# Designing a minibinder for a Prochlorococcus DUF4189 protein

The target is a DUF4189 domain-containing protein from Prochlorococcus, or possibly one domain of it.

Target sequence: MAPQRLLYRLVALDGTPHPVLDAPYESEEAALAAAKNWCDGQGLKCSISQRAIGVEVMTRSGSWRTVGYPRN

Starting binder: NLSPAARRRSLRIVRMHIRIHERIHRRIRRKLRALRAAGATNSAEGRRLIRNLFRKASILRELSRMEDALLAQQ

A model of the two together, with the target as the first chain:
Amino acid sequence: MAPQRLLYRLVALDGTPHPVLDAPYESEEAALAAAKNWCDGQGLKCSISQRAIGVEVMTRSGSWRTVGYPRN
Amino acid sequence: NLSPAARRRSLRIVRMHIRIHERIHRRIRRKLRALRAAGATNSAEGRRLIRNLFRKASILRELSRMEDALLAQQ
């Protein structure tokens, strides 16, 4: 049985799967770290409009809820 | 502490607002997809939509914290 409330994903601004970071993450912290590390490695600022990354968590009903768009 | 009835009413209201703002957030994403297909994400409209997207995400995060607080109250 999978851990509760631990499935997160990373998406592009428009909600499509992120082209590189499209993977399951086991915590919000892991998703945020992956997004930050990707942006830092590319010389990008996550808060720059078209490069921002969305973090989502799966609800109990199987839908995705937006957690936020990480900055810096 | 809220009474059980007051807690249930507050949860209904918070959840209603979450649904409303989630719907708006999804609509903004659809518009951004259309702009991306047209190569216009870095237009004035695209920048406006992205600002509104961030605003809705902030509202949703705050509502989610309110929901969590109400759920933690027994």

All structures and effects described here are a model's predictions, plausible but untested by experiment.

## Around the target's Tyr69

Phe54, on the binder's second helix, rests against the target's Ala52 and Tyr69. Does changing phenylalanine 54 to tyrosine leave the target held more firmly than by the reference, the best design so far?

No, less firmly, the model predicts. The tyrosine keeps both contacts, reaches the target's Ile48 and Arg71, and hydrogen bonds to its Ser47 backbone. Meanwhile, binder Arg29 loses a hydrogen bond to the backbone of target Leu13. Accommodating the hydroxyl may shift the binder unfavorably.

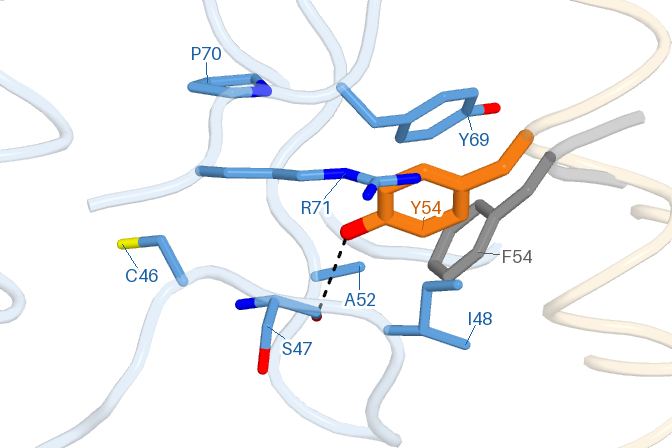
Phenylalanine 54 (gray) to tyrosine (orange), with target residues including Ser47, Ala52 and Tyr69 in blue. Throughout, dashed lines are the polar contacts of just the one model drawn; the description keeps to bonds found in a majority of the models.

Arg29, on the binder's first helix, forms a salt bridge with the target's Glu56, hydrogen bonds to its Tyr69 and Leu13 backbone, and lies against its Asp14 and Gly15. Would arginine 29 to tryptophan improve the binder?

Probably not; it looks far worse. The model cannot place this mutant reliably. A rigid, uncharged ring system is unlikely to replace the arginine's polar network.

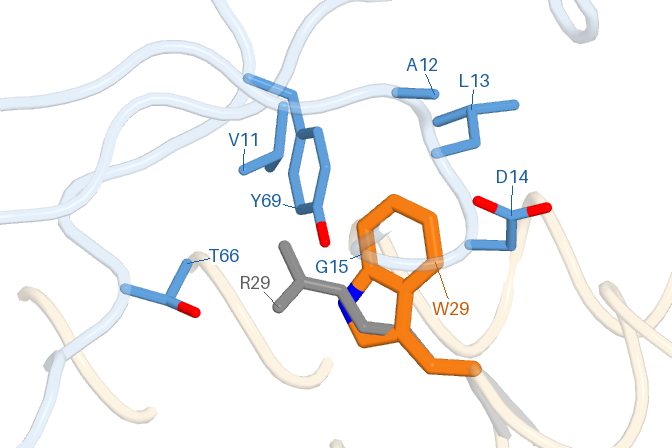
Arginine 29 to tryptophan, laid onto the reference pose near target Leu13, Asp14 and Tyr69.

How would binding shift if the same binder arginine, partner to the target's Glu56, took a smaller ring through the edit arginine 29 to phenylalanine?

It would likely weaken sharply. Again no trustworthy arrangement emerges. Phenylalanine offers neither charge nor a side-chain hydrogen bond, which may matter more than ring size.

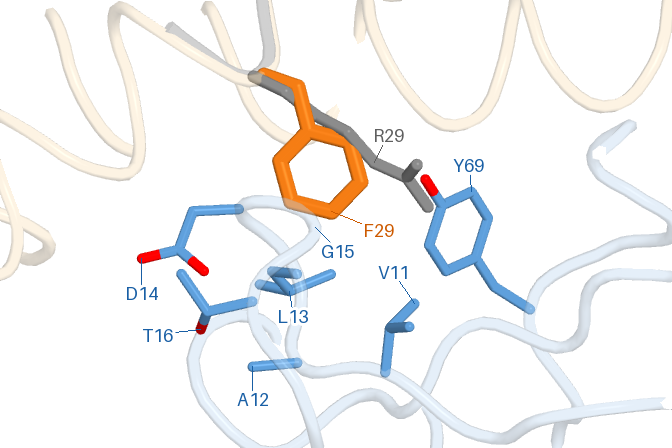
Arginine 29 to phenylalanine, laid onto the reference pose near target Leu13, Gly15 and Tyr69.

Is arginine 29 to valine, which puts a short branched residue beside the target's Asp14 and Gly15, a gain, a loss or neutral for binding?

A large predicted loss, with the binder's position again uncertain. Since small and large replacements fare alike, the likely cause is the missing charge and hydrogen bonding of arginine. The reference keeps Arg29.

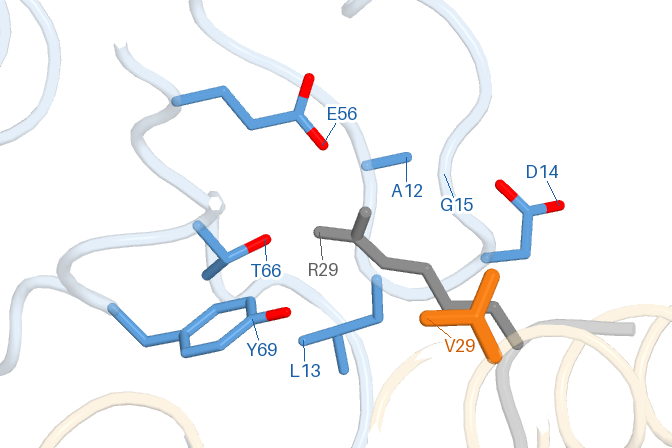
Arginine 29 to valine, with target Asp14, Gly15, Glu56 and Tyr69.

Leu53, on the binder's second helix, contacts the target's Leu13 and Tyr69. Does leucine 53 to alanine give a firmer hold than the reference has?

Yes, a firmer one is predicted, and this mutant becomes the reference. Alanine keeps only the Tyr69 contact, but binder Arg29 gains a hydrogen bond to target Thr66, and binder Ala57 meets target Gly68. Removing bulk seems to let the helices settle closer.

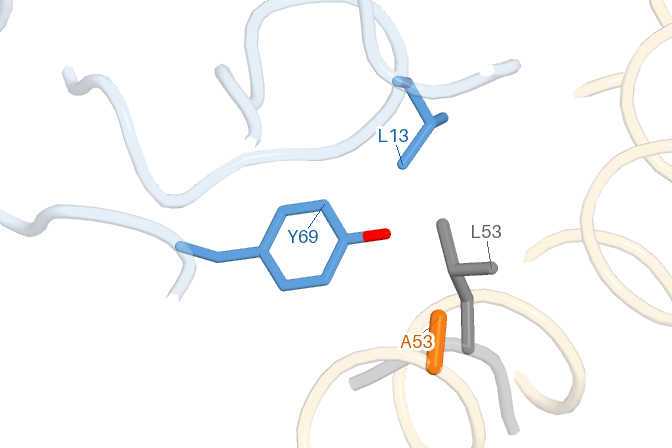
Leucine 53 to alanine, with target Leu13 and Tyr69.

His25, on the binder's first helix, sits against the target's Thr66 and hydrogen bonds to its Tyr69. Would histidine 25 to isoleucine make a better binder?

Probably not; it looks worse. Isoleucine only grazes Thr66 and cannot make the hydrogen bond. Although binder Leu32 and Leu60 find new contacts, binder Ala53 and Ala57 part from target Tyr69 and Gly68, respectively. The histidine may help hold this close fit.

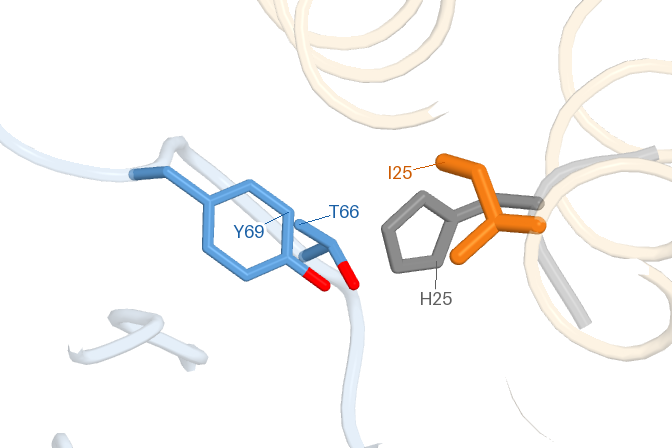
Histidine 25 to isoleucine, with target Thr66 and Tyr69.

## The target's arginine patch

Glu67, late in the binder's second helix, forms a salt bridge with the target's Arg65. What would glutamate 67 to arginine do to binding?

It would likely weaken it greatly. The model finds no convincing placement. The edit removes an attraction and brings positive charge near the target's Arg5, Arg60 and Arg65, which probably repel it.

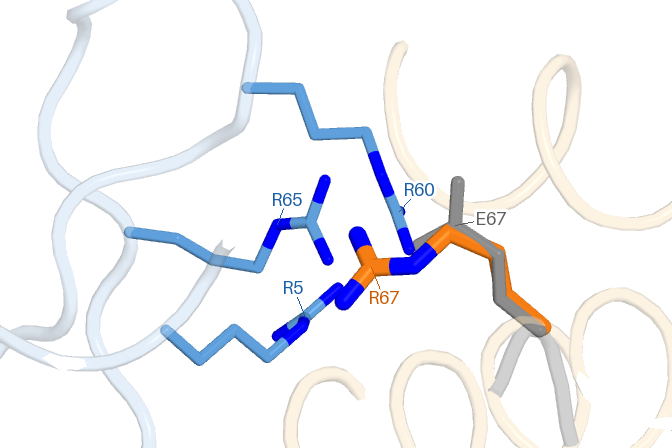
Glutamate 67 to arginine, laid onto the reference pose near target Arg5, Arg60 and Arg65.

One turn further along, binder Leu71 only brushes the target's Arg60. Does leucine 71 to tyrosine count as a gain, a loss or neutral?

A predicted gain, carried forward in the new reference. The tyrosine lies against Arg60, though binder Arg29 gives up its hydrogen bond to target Tyr69. Aromatic rings pair well with arginine's flat, charged end, which may explain the benefit.

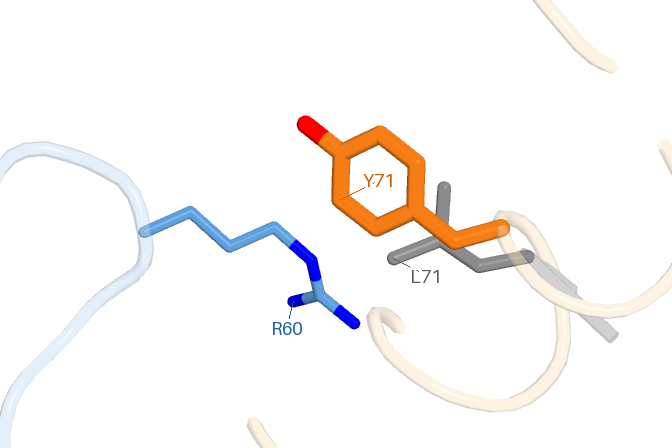
Leucine 71 to tyrosine, with target Arg60.

## The central contacts and the binder's loop

Binder Ala53 touches the target's Tyr69. With Tyr71 now in the binder, does alanine 53 to leucine hold the target more firmly?

No, less firmly in the model. Leucine regains its contact with target Leu13, and binder Arg29 recovers its hydrogen bond to that residue's backbone, but binder Glu22 no longer nestles against target Arg65. Extra bulk here seems to cost a better fit elsewhere.

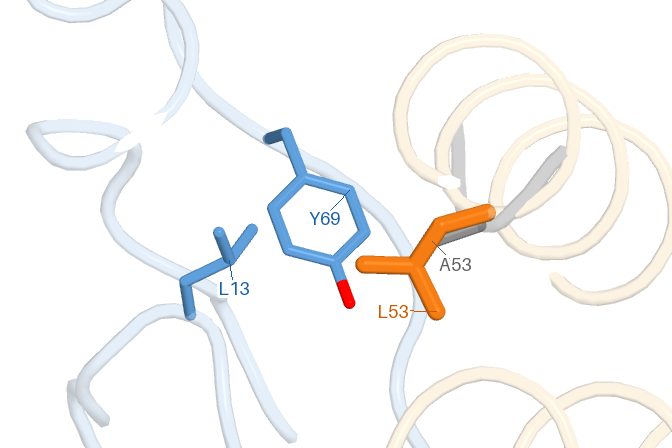
Alanine 53 to leucine, with target Leu13 and Tyr69.

Binder His25 still contacts the target's Thr66 and hydrogen bonds to its Tyr69. Would histidine 25 to isoleucine improve the present reference?

Probably not; it looks much worse. Isoleucine does meet Thr66, but its position's hydrogen bond is gone, and binder Glu22, Thr41 and Ala53 all lose packing contacts. Binder Arg29 bonds to target Tyr69 instead, apparently without making up for the histidine.

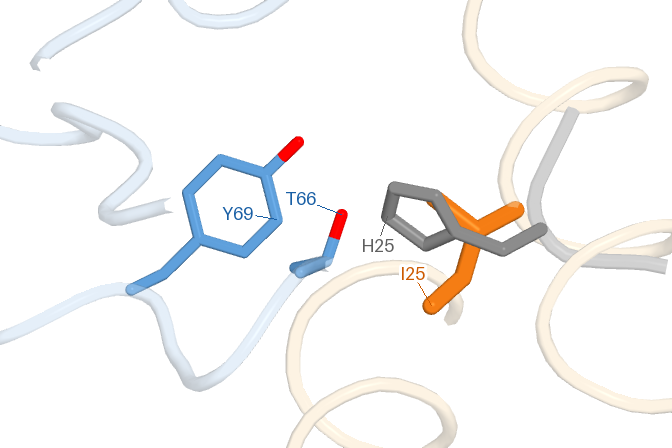
Histidine 25 to isoleucine in the Tyr71 binder, with target Thr66 and Tyr69.

Thr41, in the loop between the binder's helices, leans on the target's Gln50. How would binding respond to threonine 41 to serine?

It would probably not shift. Serine keeps the contact, suggesting that threonine's extra methyl group contributes little. The reference retains threonine.

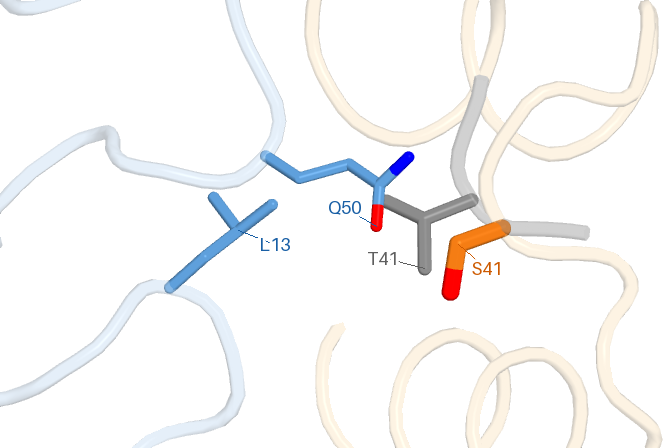
Threonine 41 to serine, with target Leu13 and Gln50.

## The second helix against the target's Gly68 and Tyr69

Ala57, midway along the binder's second helix, fits against the target's Gly68 and Tyr69. Is alanine 57 to arginine a gain, a loss or neutral?

A heavy predicted loss, with no dependable model of the complex. Glycine has no side chain, so the alanine sits close to the target's backbone, probably leaving no room for arginine.

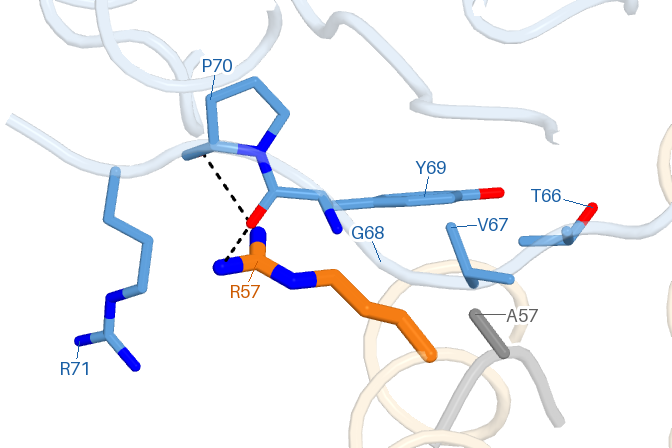
Alanine 57 to arginine, with target Thr66, Val67, Gly68 and Tyr69.

At the same contact with the target's Gly68 and Tyr69, does the flexible, uncharged side chain from alanine 57 to methionine give a firmer hold?

No, a far weaker one is expected. This mutant cannot be positioned with confidence either, which points to size more than charge as the obstacle.

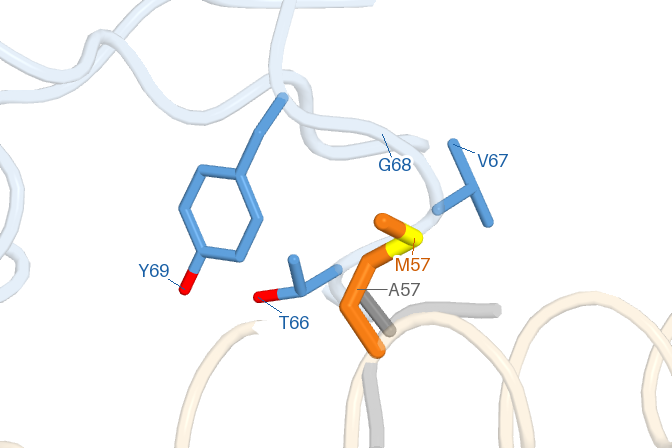
Alanine 57 to methionine, with target Val67, Gly68 and Tyr69.

Would alanine 57 to aspartate, offering the target's Gly68 and Tyr69 a short acidic neighbor, make the binder better?

Probably not; it looks far worse. Aspartate hydrogen bonds to target Thr66 and Tyr69 but loses Gly68. Binder Ile18 and Glu22 stop packing against target Arg65, and binder His25 leaves target Thr66. Even this modest enlargement seems to displace the first helix, and burying a charge may add to the cost. Ala57 stays.

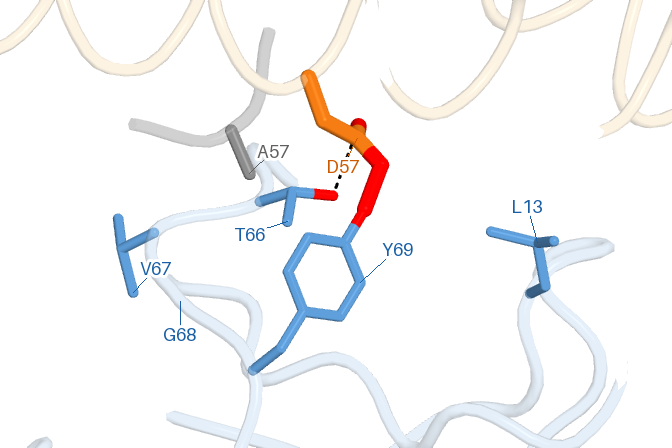
Alanine 57 to aspartate, with target Thr66, Gly68 and Tyr69.

Binder Phe54 still rests on the target's Ala52 and Tyr69. How would phenylalanine 54 to leucine change binding?

It would likely weaken. Leucine keeps Tyr69 but trades Ala52 for target Arg51. Binder Arg29 and Arg61 gain hydrogen bonds, while binder Glu22 and Thr41 lose packing. Taken with the tyrosine mutant, this suggests that the site suits a plain aromatic ring.

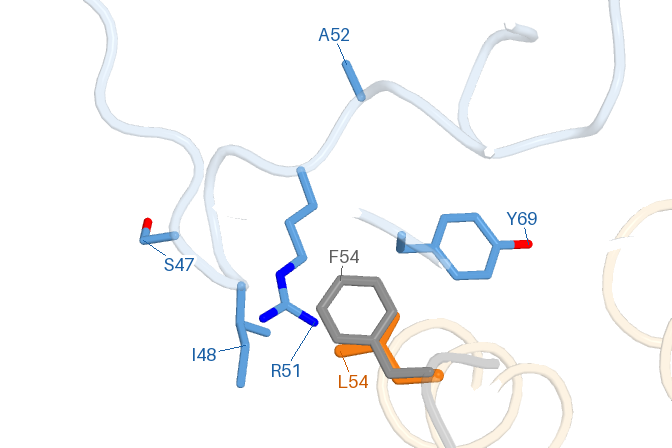
Phenylalanine 54 to leucine, with target Arg51, Ala52 and Tyr69.

## Along and beside the target's Arg65 to Gly68 strand

Arg61, on the binder's second helix, forms a salt bridge with the target's Glu28 and contacts its Val67. Is arginine 61 to alanine a gain, a loss or neutral?

Neutral, as predicted, so the reference keeps arginine. Alanine still touches Val67, and while the Glu28 bridge disappears, binder Asp68 forms one with target Arg5. The lost bridge may be worth little, or the new one may offset it.

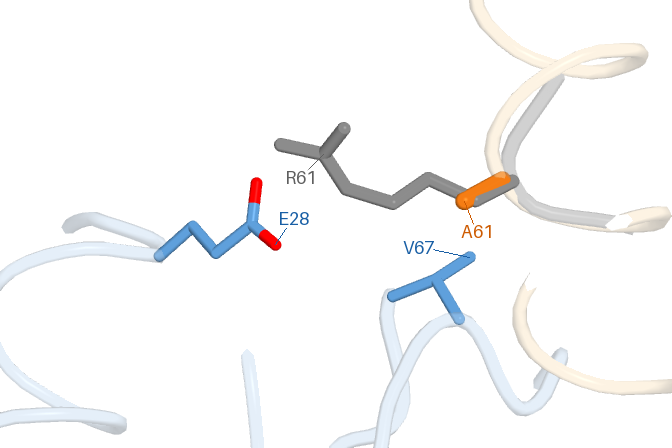
Arginine 61 to alanine, with target Glu28 and Val67.

Binder His25 packs against the target's Thr66 and hydrogen bonds to its Tyr69. Does histidine 25 to asparagine, a smaller polar residue, secure the target more firmly?

No, less firmly, according to the model. Asparagine hydrogen bonds to Thr66 instead. Binder Arg29 and Arg61 gain contacts, but binder Ala53 leaves target Tyr69, as in both isoleucine mutants. Polarity alone seems insufficient without histidine's shape and reach.

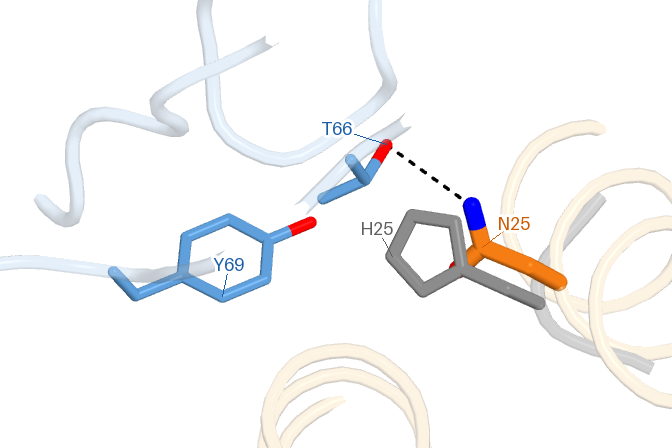
Histidine 25 to asparagine, with target Thr66 and Tyr69.

Binder Ala53 lies against the target's Tyr69. Would alanine 53 to tyrosine improve the design?

Probably not; it looks far worse, and the model settles on no reliable placement. Alanine outperforms leucine here and tyrosine fares worst, as expected if space is tight.

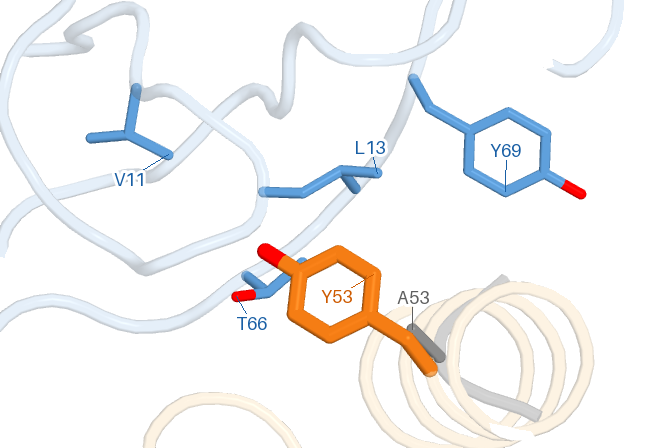
Alanine 53 to tyrosine, with target Val11, Leu13, Thr66 and Tyr69.

Ser64, on the binder's second helix, hydrogen bonds to the target's Arg65. Which way would serine 64 to threonine move binding?

It would probably strengthen, and the edit joins the reference. Threonine keeps the hydrogen bond and also packs against target Arg5. Its extra methyl group likely fills a small gap without sacrificing the hydroxyl.

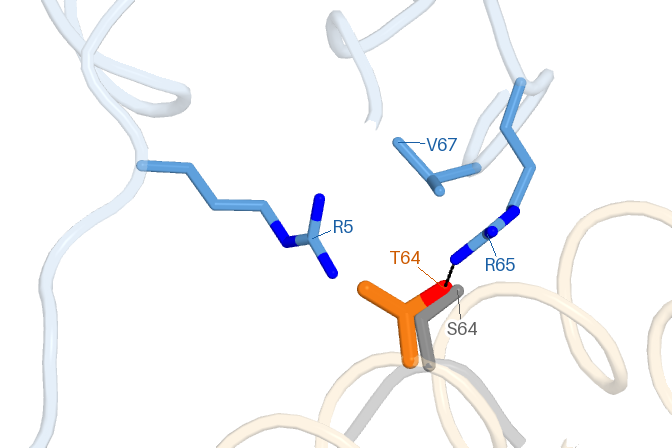
Serine 64 to threonine, with target Arg5, Arg65 and Val67.

## What this target wants from a binder

The best design carries leucine 53 to alanine, serine 64 to threonine and leucine 71 to tyrosine. It is predicted to bind far better than the starting binder, with a confidently modelled interface.

Final binder: NLSPAARRRSLRIVRMHIRIHERIHRRIRRKLRALRAAGATNSAEGRRLIRNAFRKASILRELTRMEDALYAQQ

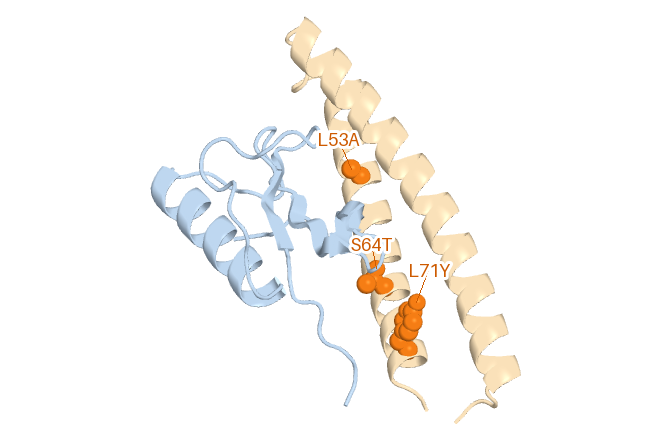
The final complex, with the target in pale blue, the binder in pale orange and the side chains that differ from the start as orange spheres.

On the binder's first helix, the predictions favor Arg29, which pairs with target Glu56 beside the Asp14 loop, and His25, which hydrogen bonds to target Tyr69. Binder Arg33 and Arg36 also engage target Asp14, and binder Glu22 pairs with target Arg65, though those positions are not varied here.

Where the second helix crosses target Gly68 and Tyr69, the predictions favor alanines at binder positions 53 and 57, with phenylalanine at 54. Toward the target's Arg5, Arg60 and Arg65, they favor acidic Glu67, the hydroxyl and methyl of Thr64, and the ring of Tyr71, with binder Asp68 adding salt bridges. Binder positions 41 and 61 tolerate the smaller residues tried.

The predictions argue against bulk at binder positions 53 and 57, hydrophobic replacements at 25 and 29, and positive charge at 67. Throughout, a new hydrogen bond or contact appears to be worth little if it disturbs the close fit of the two helices.